Side-chain substitutions in a minibinder against lumazine synthase

The site on 6,7-dimethyl-8-ribityllumazine synthase from Legionellales poses a mixed chemical problem. Its loops and helices present aromatic rings, small polar groups and charges of both signs, and a binder must repay the cost of stripping water from whichever polar groups it covers. All structures and outcomes here are computed, and remain plausible but untested predictions.

Target sequence: MSNQNSVLVISSAYYATLAKKHLQQCEQFLQHSGLTYDIEHVKAGAYELPAVLLQFEKHRPYRGYLLLGLVLEGSTDHYQFIWQHLKECFIQFTLQGKFFGNAIVTASTHALLTERVEQGHRAKEAVEALNYLLNLNAKIKL

Starting binder, 69 residues: SPSREEIRRSPEFRALLRRFRSADRRHLRSGGGADAFRLASRADEAYHRVLAYLKSLGPKDPHRLIASS

The predicted pose of the binder on its target:
Amino acid sequence: MSNQNSVLVISSAYYATLAKKHLQQCEQFLQHSGLTYDIEHVKAGAYELPAVLLQFEKHRPYRGYLLLGLVLEGSTDHYQFIWQHLKECFIQFTLQGKFFGNAIVTASTHALLTERVEQGHRAKEAVEALNYLLNLNAKIKL
Amino acid sequence: SPSREEIRRSPEFRALLRRFRSADRRHLRSGGGADAFRLASRADEAYHRVLAYLKSLGPKDPHRLIASS
Repeated sequence: MSNQNSVLVISSAYYATLAKKHLQQCEQFLQHSGLTYDIEHVKAGAYELPAVLLQFEKHRPYRGYLLLGLVLEGSTDHYQFIWQHLKECFIQFTLQGKFFGNAIVTASTHALLTERVEQGHRAKEAVEALNYLLNLNAKIKL
Repeated sequence: SPSREEIRRSPEFRALLRRFRSADRRHLRSGGGADAFRLASRADEAYHRVLAYLKSLGPKDPHRLIASS
């Protein structure tokens, strides 16, 4: 009988103190939903999260992934470049049938970024959406 | 407990806020370069020191107090 957890949490450590808090909140929501999970700590920013997901898909795939990142909207060009990359990756993952939750928080200032993480809305919504997707096949087969 | 204006004028708050603003500027100026990860972590740590100071004093909406100062 397999003991593998269902979800891989891929957690960027960019903004280390705030990332730790964001992860703790995501863990609480995962536990509340009854989802089992492992954590991959990524020593890079949000830009690298899709690459980490693909490495696990090649070598030890999970049923679903939760992507945690924190992005400060610095210059418009820098922010848009990061987001365009992430959006393209997410489109491809969706079309390939991968289940993932988007727990990436963005804000224009560090203060707003911290406040949004503390509110926990992005974390809650990402976990709830991933949980829905993971259970959708069973619901459809009924 | 001190008023929001007393906090804004306090030397402790001003020193912590200057450290955060300096660290934040260094991170933003790095443009995602080789030091960006370390600079982001320093700015984040500095912001949380401002928050810890304010939390010890108990004002409402500490994030807005920081932003308006």

The starting binder meets the target mainly through helix 3, flanked by helices 2 and 4. Each variant alters the baseline, meaning the best binder so far, and is compared with it.

Variant 1. Computed against the baseline, A to H at position 43 is negative for binding. Binder A43, in helix 3, only grazes target H110, and with histidine no reliable bound arrangement emerges. The ring may need more room than this position offers.

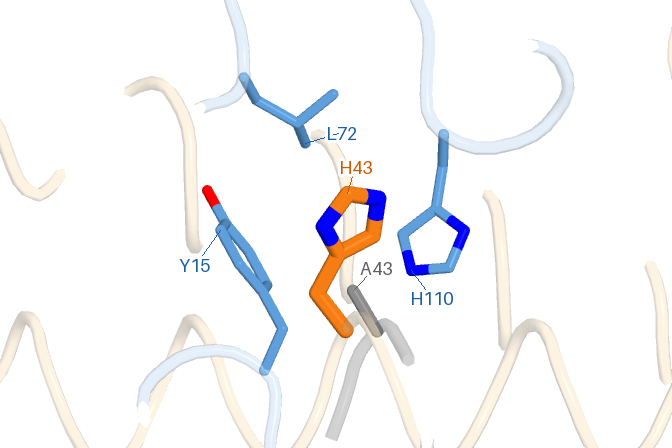
A to H at position 43 near target Y15, L72 and H110, with the old side chain gray, the new one orange and target residues blue. Throughout, dashed lines are the polar contacts of just the one model drawn; a bond that most other predictions lack is treated as absent in the text.

Variant 2. F to V at position 20 is estimated to diminish binding. Binder F20, in helix 2, rests against target H110, whereas the valine variant has no dependable placement. A short, branched side chain probably cannot replace the reach and flat face of the ring.

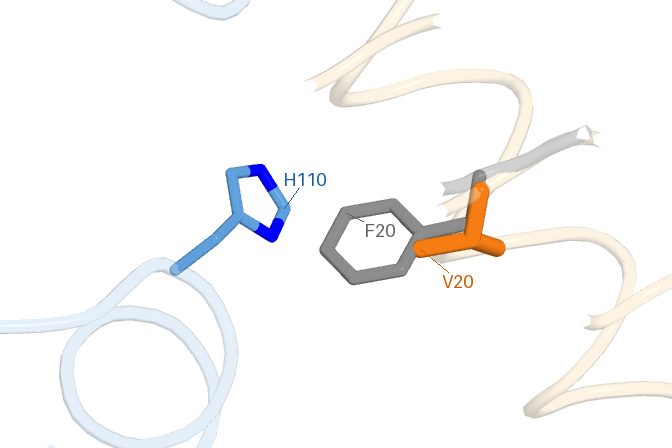
F to V at position 20, with target H110.

Variant 3. With S to N at position 41 and H to Q at position 48, both in helix 3, the design becomes a far stronger predicted binder and the new baseline. Binder S41 scarcely reaches target A13, Y15 and A16, but N41 hydrogen-bonds to the backbone of all three. Binder H48 lies against target T17 and L18; Q48 keeps the T17 contact and hydrogen-bonds to target K21 and T114. Binder D24 also gains a hydrogen bond to target H110, while binder D44 and Y47 lose some packing. Amides both donate and accept hydrogen bonds, which plausibly suits this polar surface, but the gain cannot be assigned to either substitution alone.

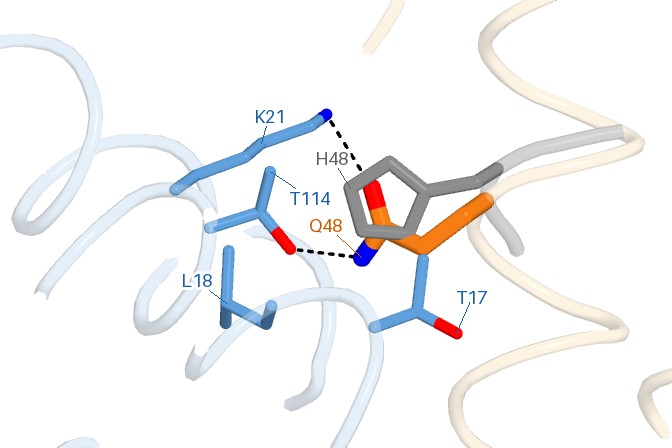
H to Q at position 48, with target T17, L18, K21 and T114.

Variant 4. A to S at position 43 is predicted to be roughly affinity-neutral and is not retained. Where alanine brushes target H110, serine hydrogen-bonds to it, and binder H27 gains a hydrogen bond to target Y15. Binder D24, however, loses its bond to H110, so the histidine may simply exchange partners.

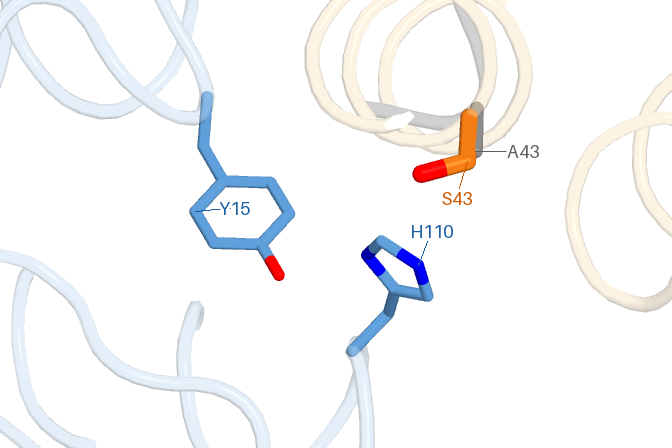
A to S at position 43, with target Y15 and H110.

Variant 5. The variant with A to V at position 43 is modelled as a far worse binder than the baseline. Like alanine, valine makes only glancing contact with target H110. Binder D44 gains contacts with target L18 and H110, but binder D24 loses its hydrogen bond to H110 and binder N41 its bond to target A13. Together with the histidine and serine results, this suggests that anything much larger than alanine disturbs the surrounding fit.

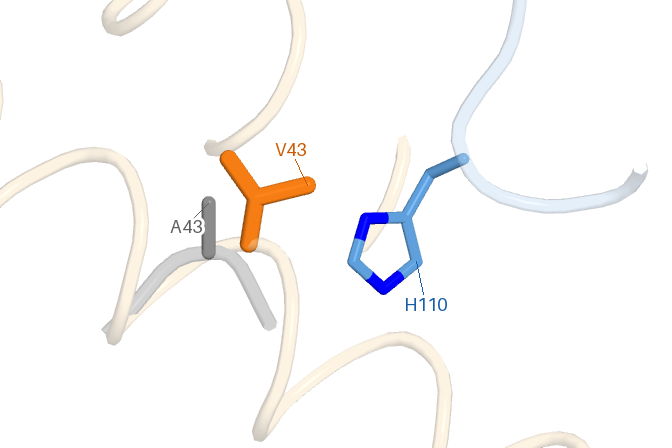
A to V at position 43, with target H110.

Variant 6. K to R at position 55 computes as positive for binding and enters the baseline. Both residues form a salt bridge from helix 3 to target E118, although arginine also approaches the like charge of target K21. Its guanidinium group may pair better with the carboxylate, but the contacts alone do not explain the gain.

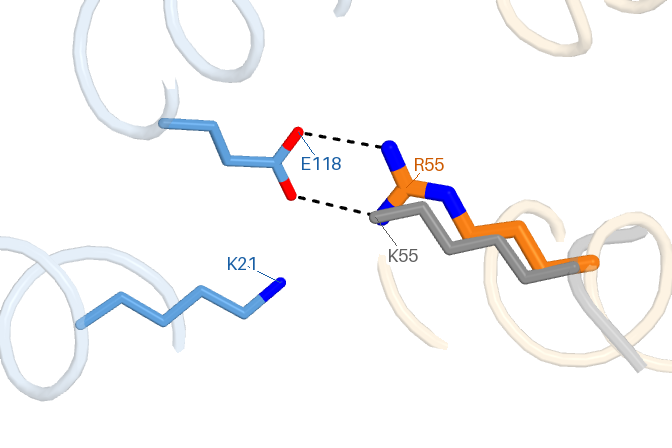
K to R at position 55, with target K21 and E118.

Variant 7. H to F at position 27 is expected to weaken binding. From helix 2, binder H27 hydrogen-bonds to target Y14 and lies against target Y15, while phenylalanine only packs against Y14. A ring with polar atoms seems to suit these tyrosines better than a purely hydrophobic one.

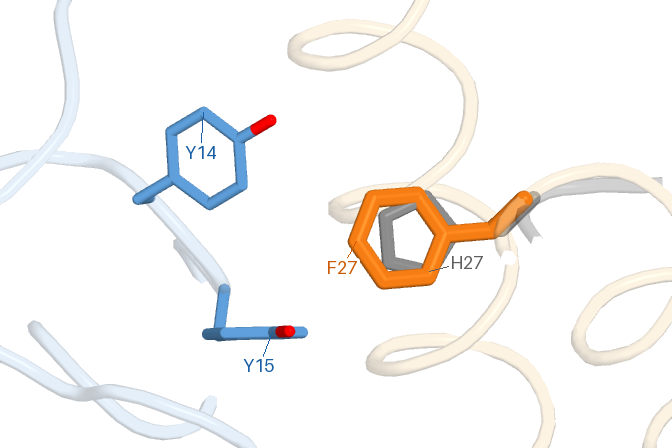
H to F at position 27, with target Y14 and Y15.

Variant 8. Introducing R to L at position 55 leaves a weaker predicted binder. Leucine makes no lasting contact with the target, so both the salt bridge to target E118 and the approach to target K21 disappear. Binder H63 picks up a hydrogen bond to E118, which apparently does not replace the charge pair.

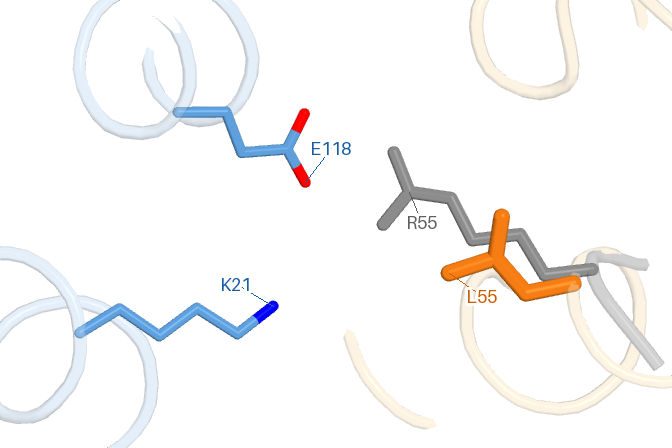
R to L at position 55, with target K21 and E118.

Variant 9. R to S at position 55 is predicted to be strongly affinity-reducing. Serine also fails to engage the target, and binder H63 again bonds to target E118 in place of the salt bridge. In addition, binder N41 and Q48 lose their hydrogen bonds to target A13 and T114, respectively. These wider losses may explain the larger penalty, and the series points to a need for a long, positive side chain.

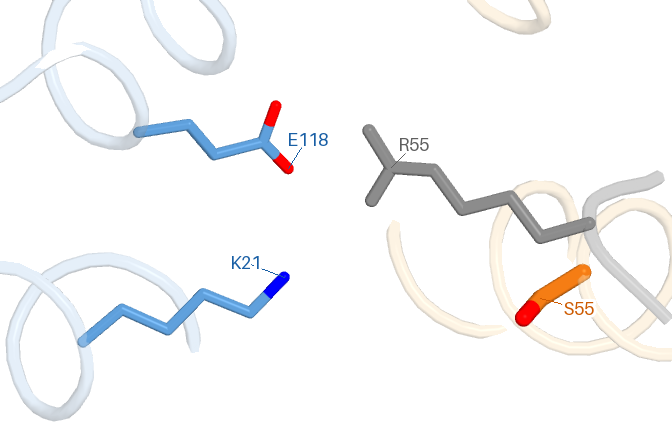
R to S at position 55, with target K21 and E118.

Variant 10. A to L at position 40 gives a much poorer modelled binder than the baseline. Binder A40, in helix 3, sits against target Y14 and Y15, and with leucine the complex cannot be placed with confidence. The methyl group probably already fills the space beside these rings.

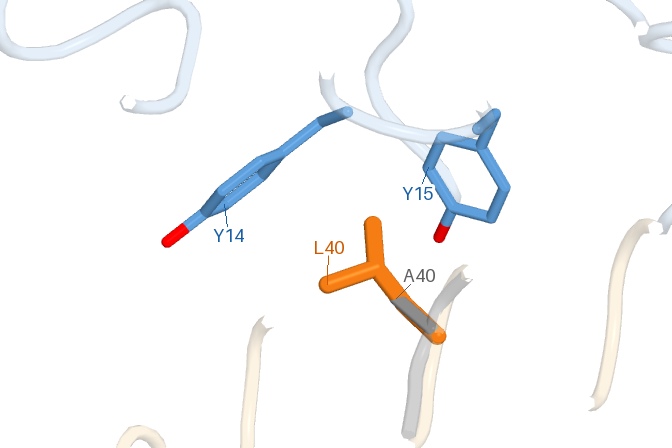
A to L at position 40, with target Y14 and Y15.

Variant 11. The computed effect of Q to S at position 48 is strongly negative for binding. Serine still touches target T17 but loses glutamine's hydrogen bonds to target K21 and T114. Binder D24 and N41 each lose a hydrogen bond too, despite some new contacts from binder D44, Y47 and H63. Serine is probably too short to span the two target helices. This supports a role for Q48 without showing how much N41 contributes.

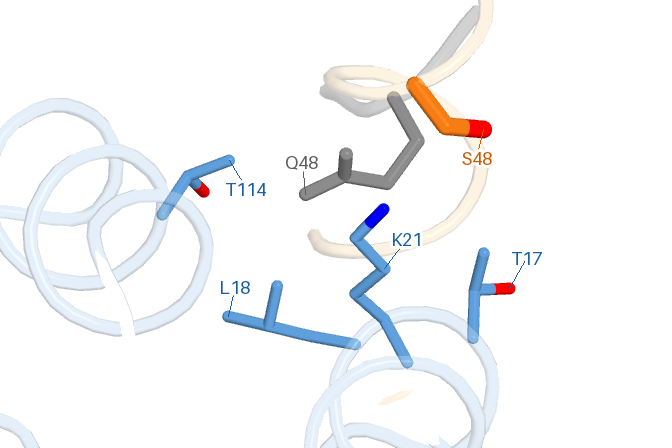
Q to S at position 48, with target T17, L18, K21 and T114.

Variant 12. F to M at position 37 is estimated to boost binding and is carried forward. Methionine, in helix 3, keeps phenylalanine's packing against target A13, Y14, K43 and A44, and a backbone hydrogen bond to Y14 appears. Binder Q48 meanwhile loses its bond to target K21. A more flexible side chain may let the helix settle better against the tyrosine loop.

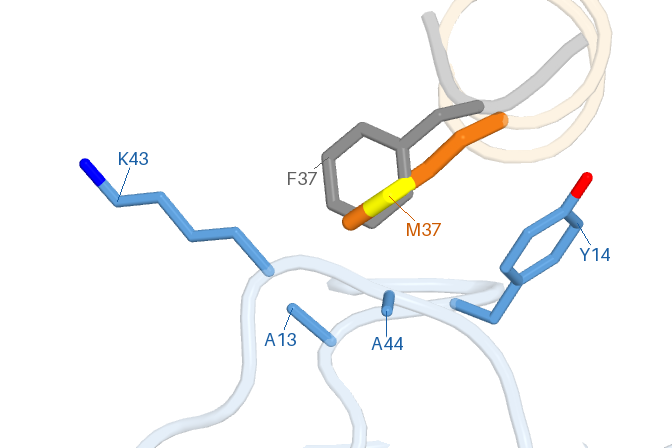
F to M at position 37, with target A13, Y14, K43 and A44.

Variant 13. With H to E at position 63, the design is expected to bind much like the baseline, which stays in place. Binder H63, in helix 4, lies against target A111, T114 and E115. Glutamate keeps only the A111 contact and nears the like charge of target E118, while binder D44 loses its bond to target A16. The contacts do not explain this tolerance, though the position may contribute little.

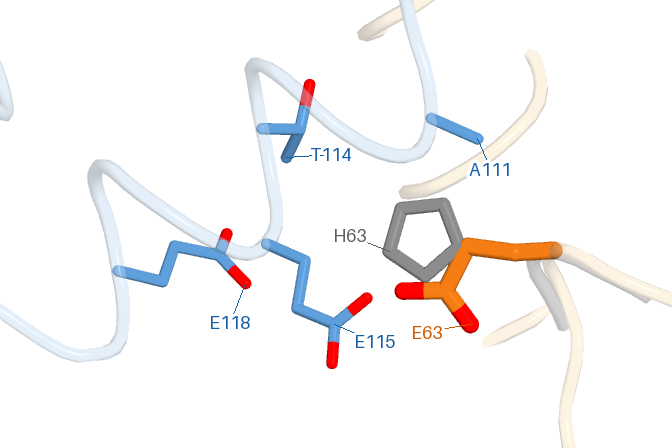
H to E at position 63, with target A111, T114, E115 and E118.

Variant 14. N to Q at position 41 with D to E at position 44 is predicted to be severely affinity-reducing. In helix 3, binder N41 hydrogen-bonds to the backbone of target Y15 and A16, and binder D44 to that of target A16, T17 and L18. All these bonds vanish. Q41 instead packs against target Y14 and Y15, while E44 packs against Y15 and L18 and bonds to target H110. Binder H27 and M37 also lose contacts. An extra methylene in each side chain probably misplaces the polar tips, although the two effects cannot be separated.

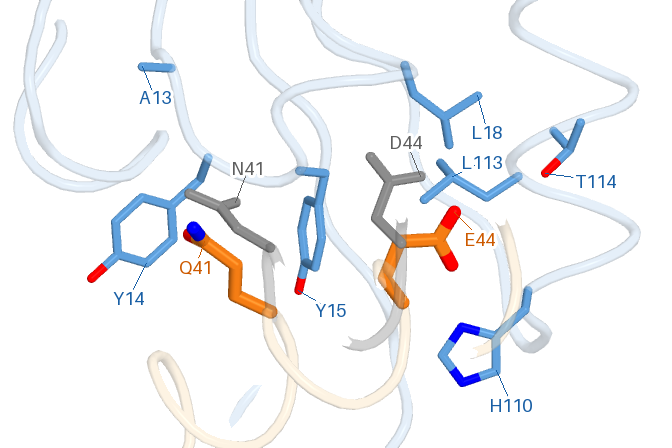
N to Q at position 41 and D to E at position 44, with target A13, Y14, Y15, L18, H110, L113 and T114.

Variant 15. E to R at position 45 yields about as good a predicted binder as the baseline and is not adopted. Both side chains, in helix 3, only skim target T17, which probably explains why reversing the charge matters so little.

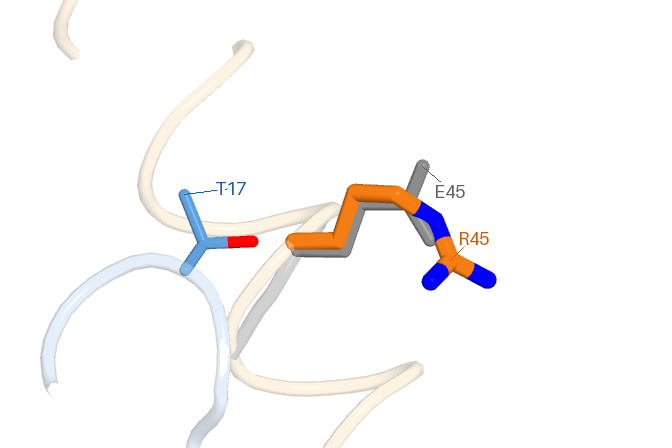
E to R at position 45, with target T17.

Variant 16. M to L at position 37 computes as essentially flat for binding, so methionine remains. Leucine keeps the packing against target A13 and Y14 and the backbone hydrogen bond to Y14, but loses target K43 and A44. Those last two contacts seem dispensable, whereas the hydrogen bond distinguishes both aliphatic residues from phenylalanine.

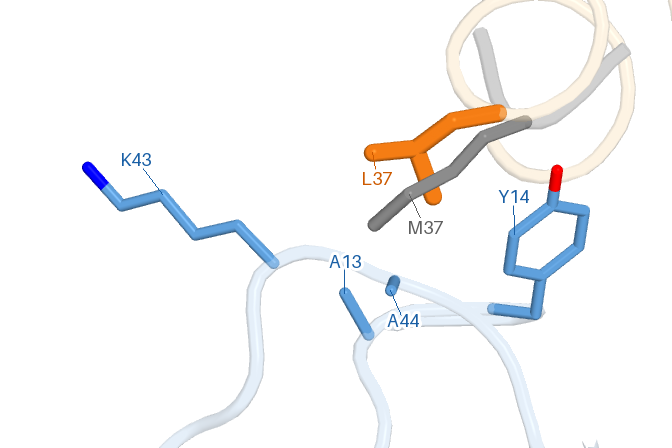
M to L at position 37, with target A13, Y14, K43 and A44.

The best design is variant 12, which carries M37, N41, Q48 and R55. It is predicted to bind far better than the starting binder, with a confidently modelled interface.

Final binder: SPSREEIRRSPEFRALLRRFRSADRRHLRSGGGADAMRLANRADEAYQRVLAYLRSLGPKDPHRLIASS

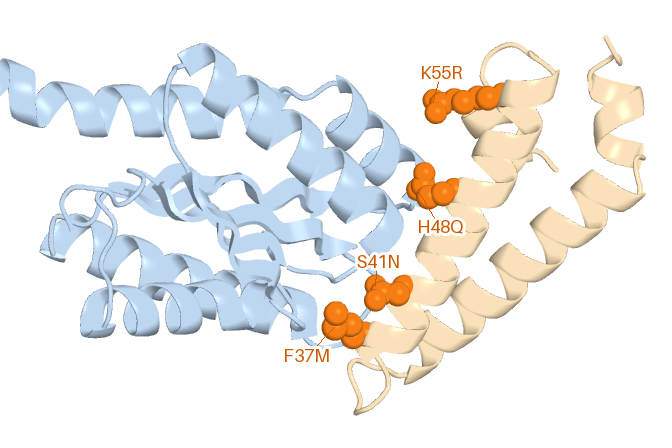
The whole final complex, with the side chains that differ from the starting binder shown as spheres.

The predictions favor a binder that satisfies the target backbone from Y15 to L18 with short polar side chains, N41 and D44, and they disfavor lengthening both together. Beside this pair, they favor a flexible aliphatic residue at binder position 37, alanine at 40, and alanine or serine at 43. Bulk at 40 or 43 is best avoided.

Farther out, the predictions favor a long amide at binder position 48 to reach target T114, and a long cation, preferably arginine, at 55 to pair with target E118. In helix 2, they prefer phenylalanine to valine at 20, against target H110, and histidine to phenylalanine at 27, beside the target tyrosines. Binder positions 45 and 63 each tolerate the one change of charge tried, whereas shortening 48 or removing the charge at 55 is expected to weaken binding.